Substitutions in a minibinder against a KTSC domain

An isoleucine on the face of a short helix, with a leucine beside it, marked the centre of the site on the target, a KTSC domain-containing protein from Pseudomonadota. The binder was an 88-residue helical miniprotein. All structures here were modelled, so every effect on binding is a prediction, not a measurement.

Target sequence: MAYVQSSALEQVSYDEREHVLRAKFRESGRTYAYHHVPQELYDGLILADSLGAYFNAHIRDHFEYEEVAN

Starting binder: SEKELKEAQNRLLTRAVQILKNIVKELSGVPESEFVRRVRNEVREVAKEDPEVARALRKLSDKEIRDIRKNPKLIPPILRGIIKEMAQ

Modelled complex:
Amino acid sequence: MAYVQSSALEQVSYDEREHVLRAKFRESGRTYAYHHVPQELYDGLILADSLGAYFNAHIRDHFEYEEVAN
Amino acid sequence: SEKELKEAQNRLLTRAVQILKNIVKELSGVPESEFVRRVRNEVREVAKEDPEVARALRKLSDKEIRDIRKNPKLIPPILRGIIKEMAQ
């Protein structure tokens, strides 16, 4: 069986003041900053059974983003 | 640095939320009168492998534990507040 080693997210963080979610992706090692992400979506993400599935469903294609340094 | 501290707080928050969510799930069948006691027992077990999370979870009040049972969506905001206070 191929492991889903590519659980999409290696690390997440959230800036409460700026409403920016930073996501580091396991496969690429790259970090993206997602803008205008409401606090409740970050709370839902860290409460989810699968962080990657939650991110893909509610965040990935719903907010402006750019690559940032890590 | 401030960036490193914020990242550490976010990692702690994520771990703590996941651990508490799982405790609440495992204890879903426990009578209401025993729930708080049973959660506190599980937190003592957490301390053996993740003392930092256990320290945060010990700061939950009995009322917060009962509220979380009724509405697990309260877990992130409650733990966020606790972790921020711990960092003062």

At the start, binder L13, T14 and V17 on helix 1, with I75 and P76 on helix 5, covered target I46 and L47. Around them lay polar contacts from binder N10, Q18, K21, K25, R80 and K84. Each design was made from and compared with the reference, the best binder so far. Unless marked as the target's, residues belong to the binder.

For this binder, N10Y (design 1) was predicted to be binding-neutral. Like asparagine, tyrosine lay against target S13 and hydrogen-bonded to the backbone of target Y14. The bond to target Y42 disappeared, while R11 gained one to target Q11. The position apparently had room for a ring, but the starting binder remained the reference.

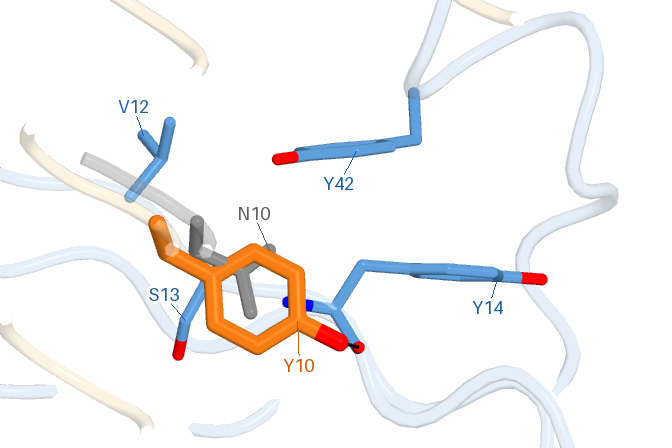
N10Y beside target S13, Y14 and Y42, with the old side chain gray, the new one orange and target residues blue. In every panel, a dashed line is a polar contact in that particular model; the discussion ignores those that don't recur across predictions.

N10L, Q18M and R80N (design 2) — predicted call: far worse. The model could not place this binder reliably. The original side chains had supplied hydrogen bonds along helix 1 and salt bridges to target E16 and D43. Leucine and methionine lack equivalent polar groups and asparagine has no charge, but the loss could not be assigned to any one substitution.

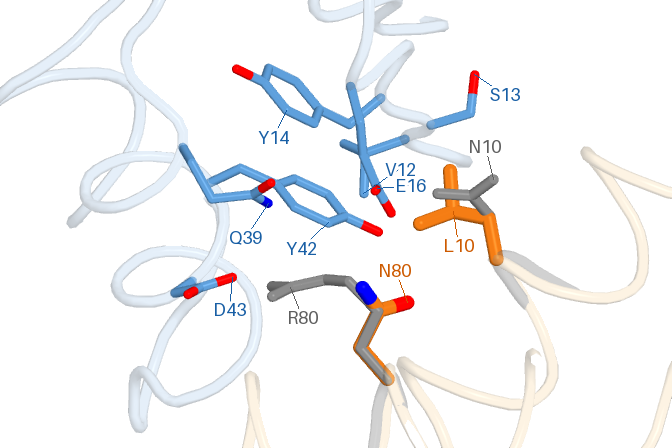
N10L and R80N overlaid on the reference pose, near target Y14, E16, Y42 and D43.

Q18M alone (design 3) was predicted to weaken binding sharply. The glutamine amide had hydrogen-bonded to the backbone of target I46 and A48, where the target helix turns into a loop. Methionine rested against target Q5 instead, T14 lost contact with target I46, and R11 met target A2. The amide probably held helix 1 in place in a way that a nonpolar chain could not.

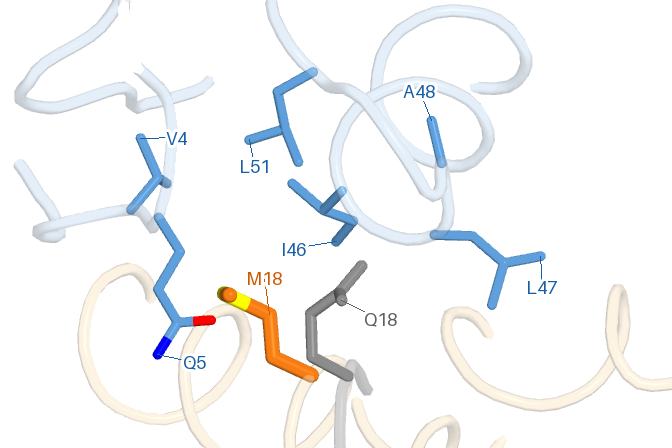
Q18M with target Q5, I46 and A48.

In this binder, P76Y (design 4) was expected to hinder binding severely. Proline had nestled against target D43, I46 and L47, whereas tyrosine gave no trustworthy complex. The large ring was probably too bulky for this close approach between helices.

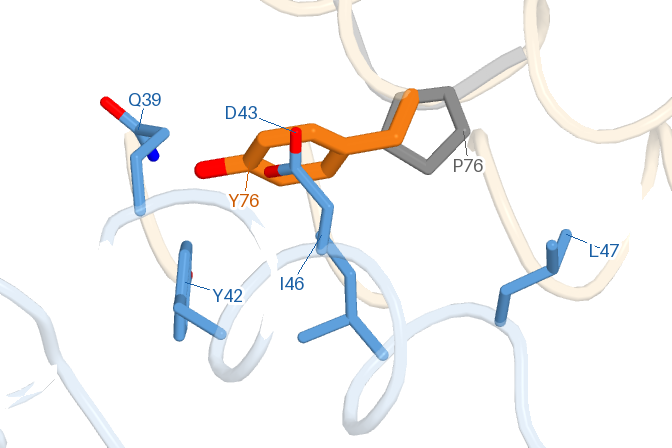
P76Y superimposed on the reference pose, with target D43, I46 and L47.

K84D (design 5) — computed call: far worse. Lysine had formed a salt bridge with target E16, and aspartate put a negative charge beside that same carboxylate. Attraction likely became repulsion, which a new contact between Q18 and target L51 did not offset.

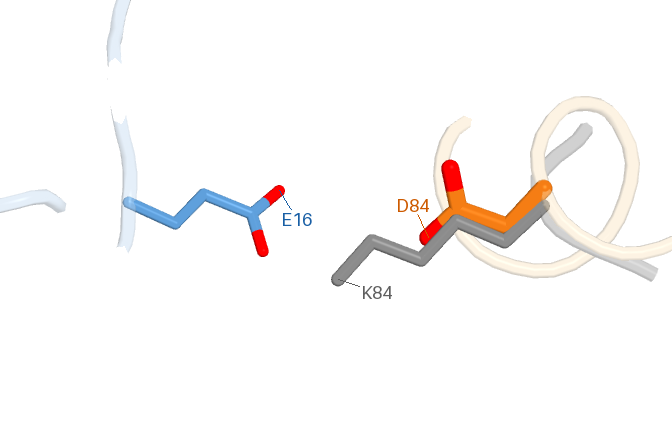
K84D beside target E16.

T14V, V17T and P76V (design 6) together were predicted to improve binding. Each kept its predecessor's partners: target I46 for V14, target I46 and L47 for T17, and target D43, I46 and L47 for V76. N10 shifted its backbone hydrogen bond from target Y14 to target V12, and K21 lost its bond to the backbone of target L47. Replacing the hydroxyl at 14 with a methyl may have suited the neighbouring isoleucine, though no substitution was tested alone. All three were carried into the new reference.

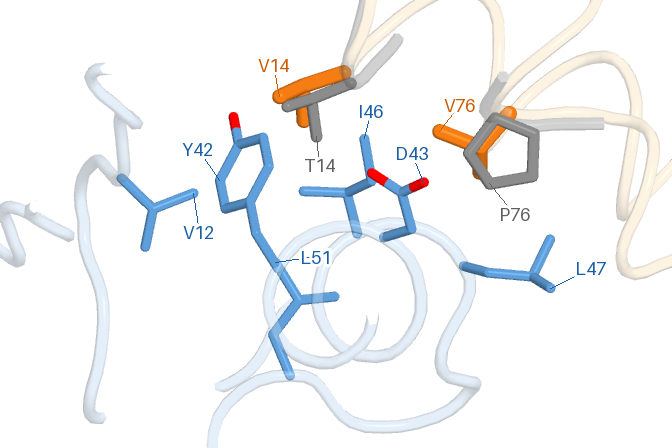
P76V and T14V with target D43, I46 and L47.

For this binder, V14T, T17V and N22F (design 7) were predicted to hinder binding greatly. The two reversions kept their contacts with the hydrophobic patch, and N10 and K21 regained their original backbone bonds. Position 22 had no lasting partner before or after, while K3 came near the like-charged target R22. The result was consistent with a preference for V14 and T17, but the phenylalanine or that repulsion could also have contributed.

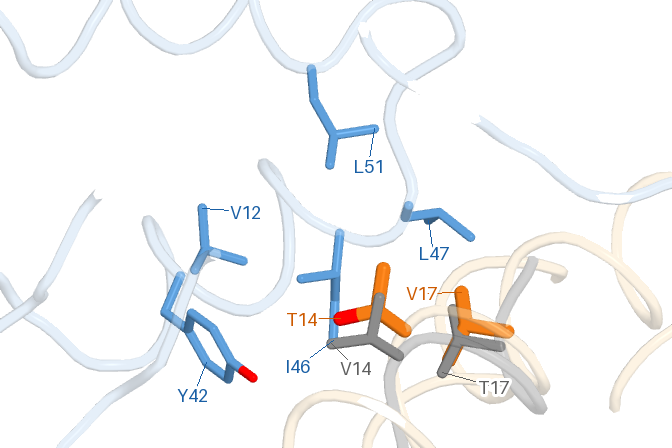
V14T and T17V with target I46 and L47.

K21Y and K73I (design 8) — predicted call: much worse. Lysine 21 had laid its chain against target L47, hydrogen-bonded to the backbone of target A48 and paired with target D49. Tyrosine kept only the nonpolar contact. I73 met target L47 more fully than lysine had, but T17 and Q18 lost their contacts with target I46. Extra hydrophobic contact seemed a poor exchange for polar anchoring.

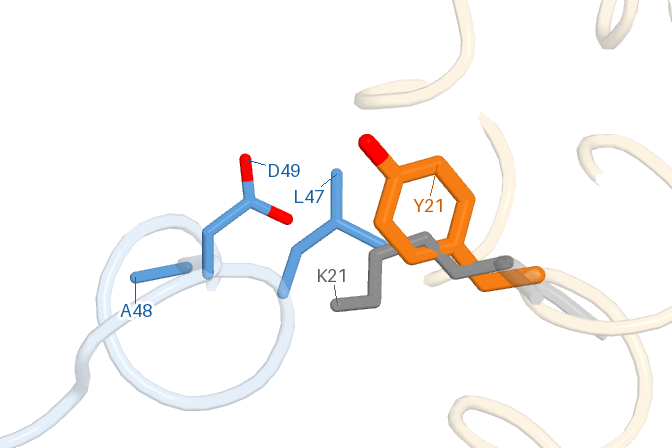
K21Y with target L47, A48 and D49.

K25R and R80M (design 9) were expected to weaken binding drastically, and no reliable binding mode emerged. Arginine preserved the charge with which K25 had paired with target D49. Methionine could not reproduce the salt bridges from R80 to target E16 and D43, making it the likelier cause, though it was not isolated.

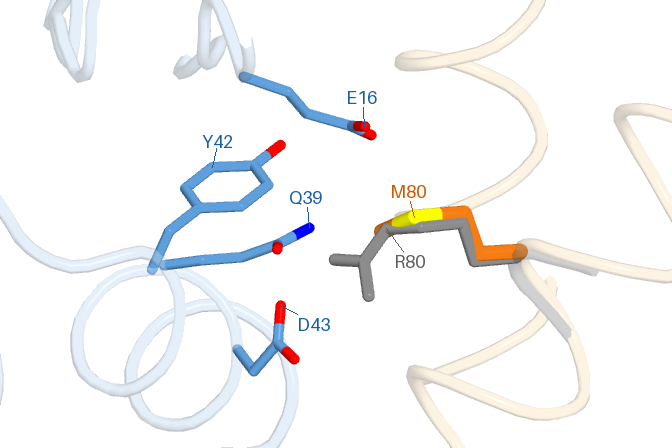
R80M overlaid on the reference pose, near target E16, Q39 and D43.

In this binder, V14R, Q18R and R80P (design 10) were predicted to hinder binding heavily. The placement was again uncertain. A long, charged residue replaced the valine on target I46, the amide at 18 was gone, and proline removed the charge at 80 while possibly distorting helix 5. Any of these could have been responsible.

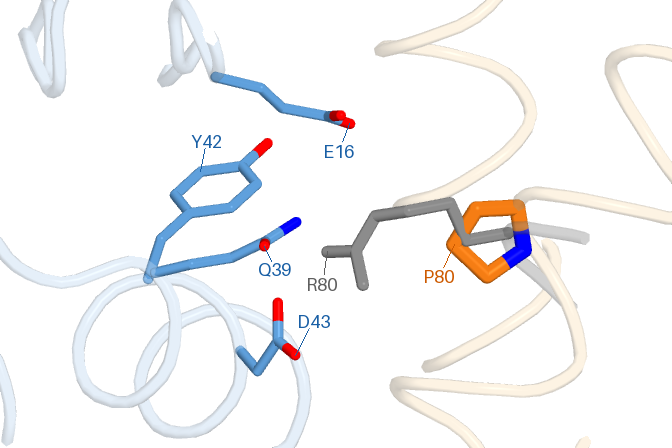
R80P laid onto the reference pose, with target E16, Q39 and D43.

V14K and R80M (design 11) — modelled call: far worse. No dependable complex was obtained. Lysine put a charge where valine had met target I46, and methionine left the acidic target E16 and D43 without their arginine. Every design lacking R80 had lost a well-defined pose, although each also carried other substitutions.

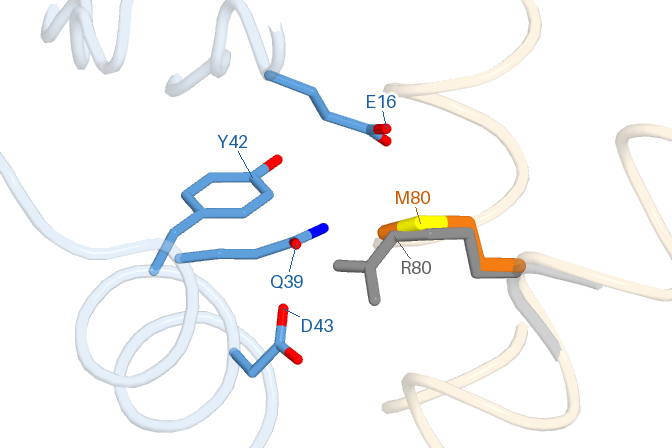
R80M superimposed on the reference pose, beside target E16 and D43.

K3R and V76P (design 12) were predicted to improve binding. K3 had had no stable partner, and arginine only grazed target N70. The restored proline touched target D43, I46 and L47, just as valine had, so the contacts did not explain the gain. Both substitutions entered the reference, which kept V14 and T17.

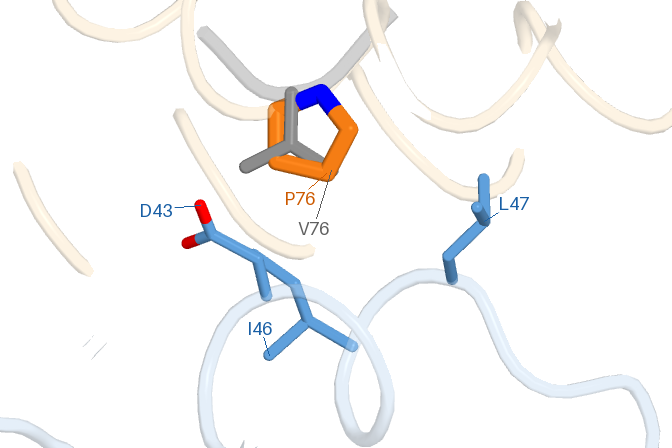
V76P with target D43, I46 and L47.

For this binder, R11L and V14A (design 13) were computed to hinder binding substantially. Leucine gained a contact with target Q11, where arginine had had no persistent one, and N10 moved its backbone bond from target V12 to target Y14. Alanine still touched target I46 but presumably covered less of it than valine. The two effects could not be separated.

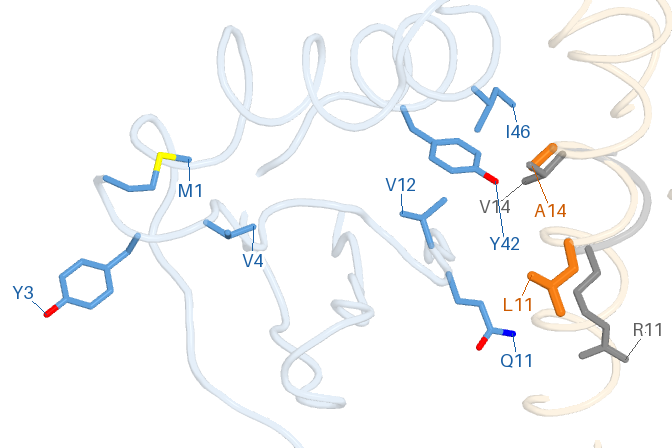
V14A and R11L with target Q11 and I46.

N10T, I75V and K84Y (design 14) — predicted call: much worse. Threonine stayed against target S13 but lost the hydrogen bonds to target V12 and Y42. The smaller V75 still reached target L47, whose backbone regained its bond from K21. Y84 lay against target E16 and hydrogen-bonded to it, replacing the salt bridge. Weaker polar anchoring at 10 and 84 was a plausible explanation.

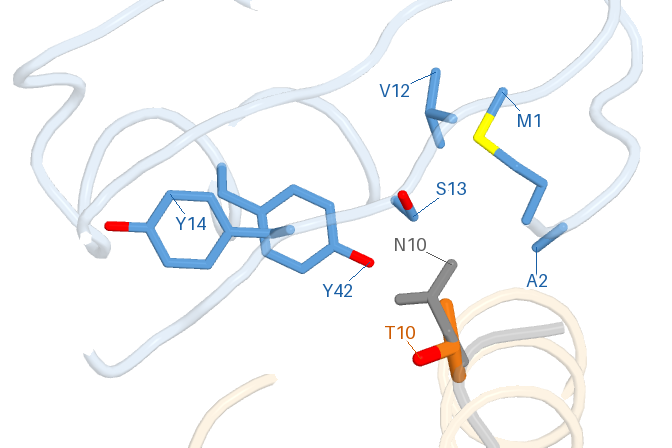
N10T with target V12, S13 and Y42.

N10A, V14I and I75R (design 15) were predicted to weaken binding greatly. Alanine lost the asparagine's hydrogen bonds and merely brushed target A2, while I14 touched target V4 as well as target I46. R75 made only slight contact with target L47. K21 and P76 also lost their nonpolar contacts with that leucine, although K21 bonded to its backbone, and K25 lost target D49. This side of the interface appeared to have loosened, perhaps because a charge had replaced isoleucine.

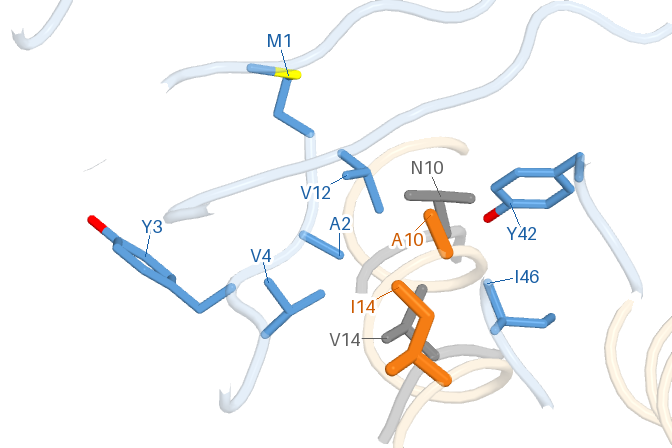
V14I and N10A with target A2, V4, Y42 and I46.

In this binder, Q18E and K21Y (design 16) were expected to hinder binding severely. Glutamate lost the backbone bonds to target I46 and A48 and lay against target Q5, as methionine had. Unlike glutamine, a carboxylate cannot donate hydrogen bonds to backbone carbonyls. Y21 again kept contact with target L47 but gave up target A48 and D49. Both substitutions had removed donors facing the same turn.

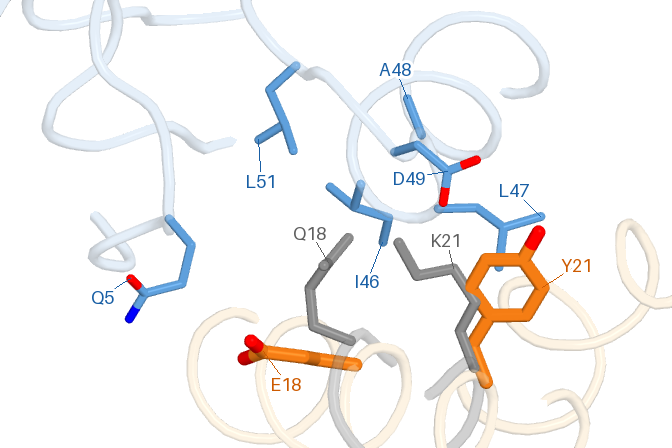
K21Y and Q18E with target Q5, I46, L47, A48 and D49.

N10D (design 17) — predicted call: better. Aspartate stayed against target S13 and hydrogen-bonded to the backbone of target Y14, giving up the bonds to target V12 and Y42. K6 now bonded to the backbone of target Y14 and paired with target E16, and R3 settled against target R22. A carboxylate is a good acceptor for a backbone NH, and it may also have helped position K6. D10 was carried into the reference.

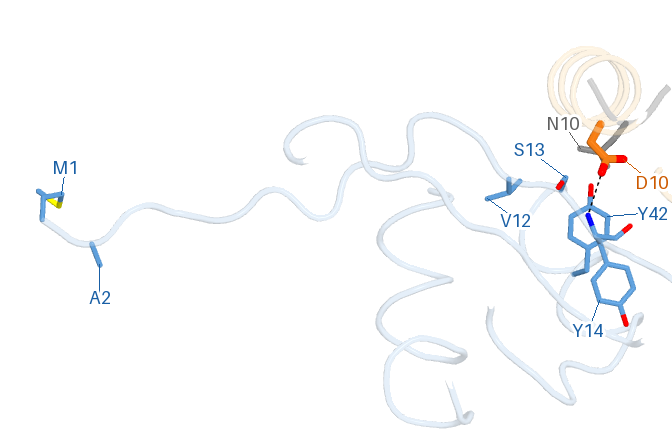
N10D with target V12, S13, Y14 and Y42.

K6E, Q18R and P76V (design 18) were predicted to weaken binding sharply. E6 lost the lysine's contacts with target Y14 and E16. R18 gave up the glutamine's backbone bonds and only skimmed target D49, while T17 lost target I46 and K21 lost target A48. Valine kept the partners of P76 and had been tolerated before, so the substitutions at 6 and 18 were the likelier causes.

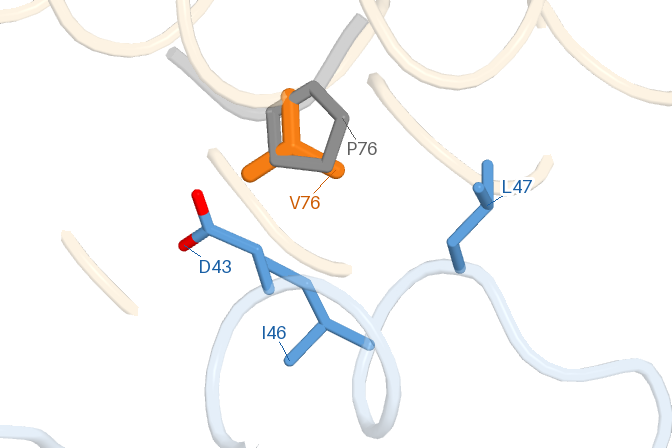
P76V beside target D43, I46 and L47.

The best binder was design 17, carrying K3R, N10D, T14V and V17T. Its modelled interface was confident, and it was predicted to bind far better than the start.

Final binder: SERELKEAQDRLLVRATQILKNIVKELSGVPESEFVRRVRNEVREVAKEDPEVARALRKLSDKEIRDIRKNPKLIPPILRGIIKEMAQ

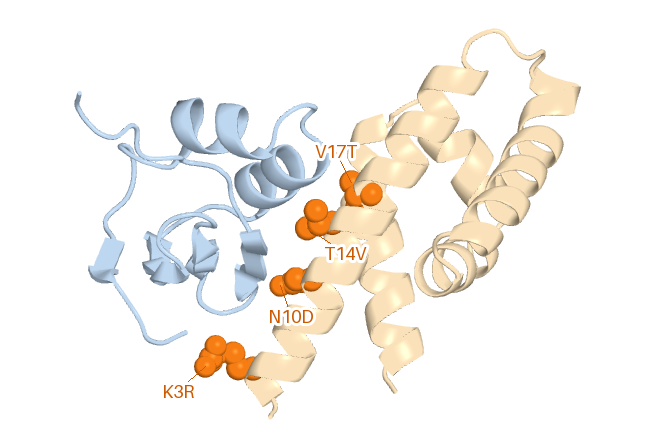
The whole final complex, with the target pale blue, the binder pale orange and side chains that differ from the start as orange spheres.

The predictions favored close cover of target I46 and L47 by L13, V14, T17, I75 and P76. Compact residues suited 14, 17 and 76, whereas tyrosine at 76 was strongly disfavored, and designs with a charge at 14 or 75 fared poorly. At the end of the target helix they favored hydrogen-bond donors: glutamine at 18 for the backbone of target I46 and A48, and lysine at 21 for the backbone of target L47 and A48. Aspartate at 10 suited the target strand at S13 and Y14, where the bond to target Y42 appeared dispensable.

Around this centre, the models favored positive charges facing the target's acids: K21 and K25 for target D49, R80 for target E16 and D43, and K6 for target E16. They argued against an acid at 84, although the K84 salt bridge was not among the final contacts, and against trading the polar groups at 18, 21 or 80 for hydrophobic bulk.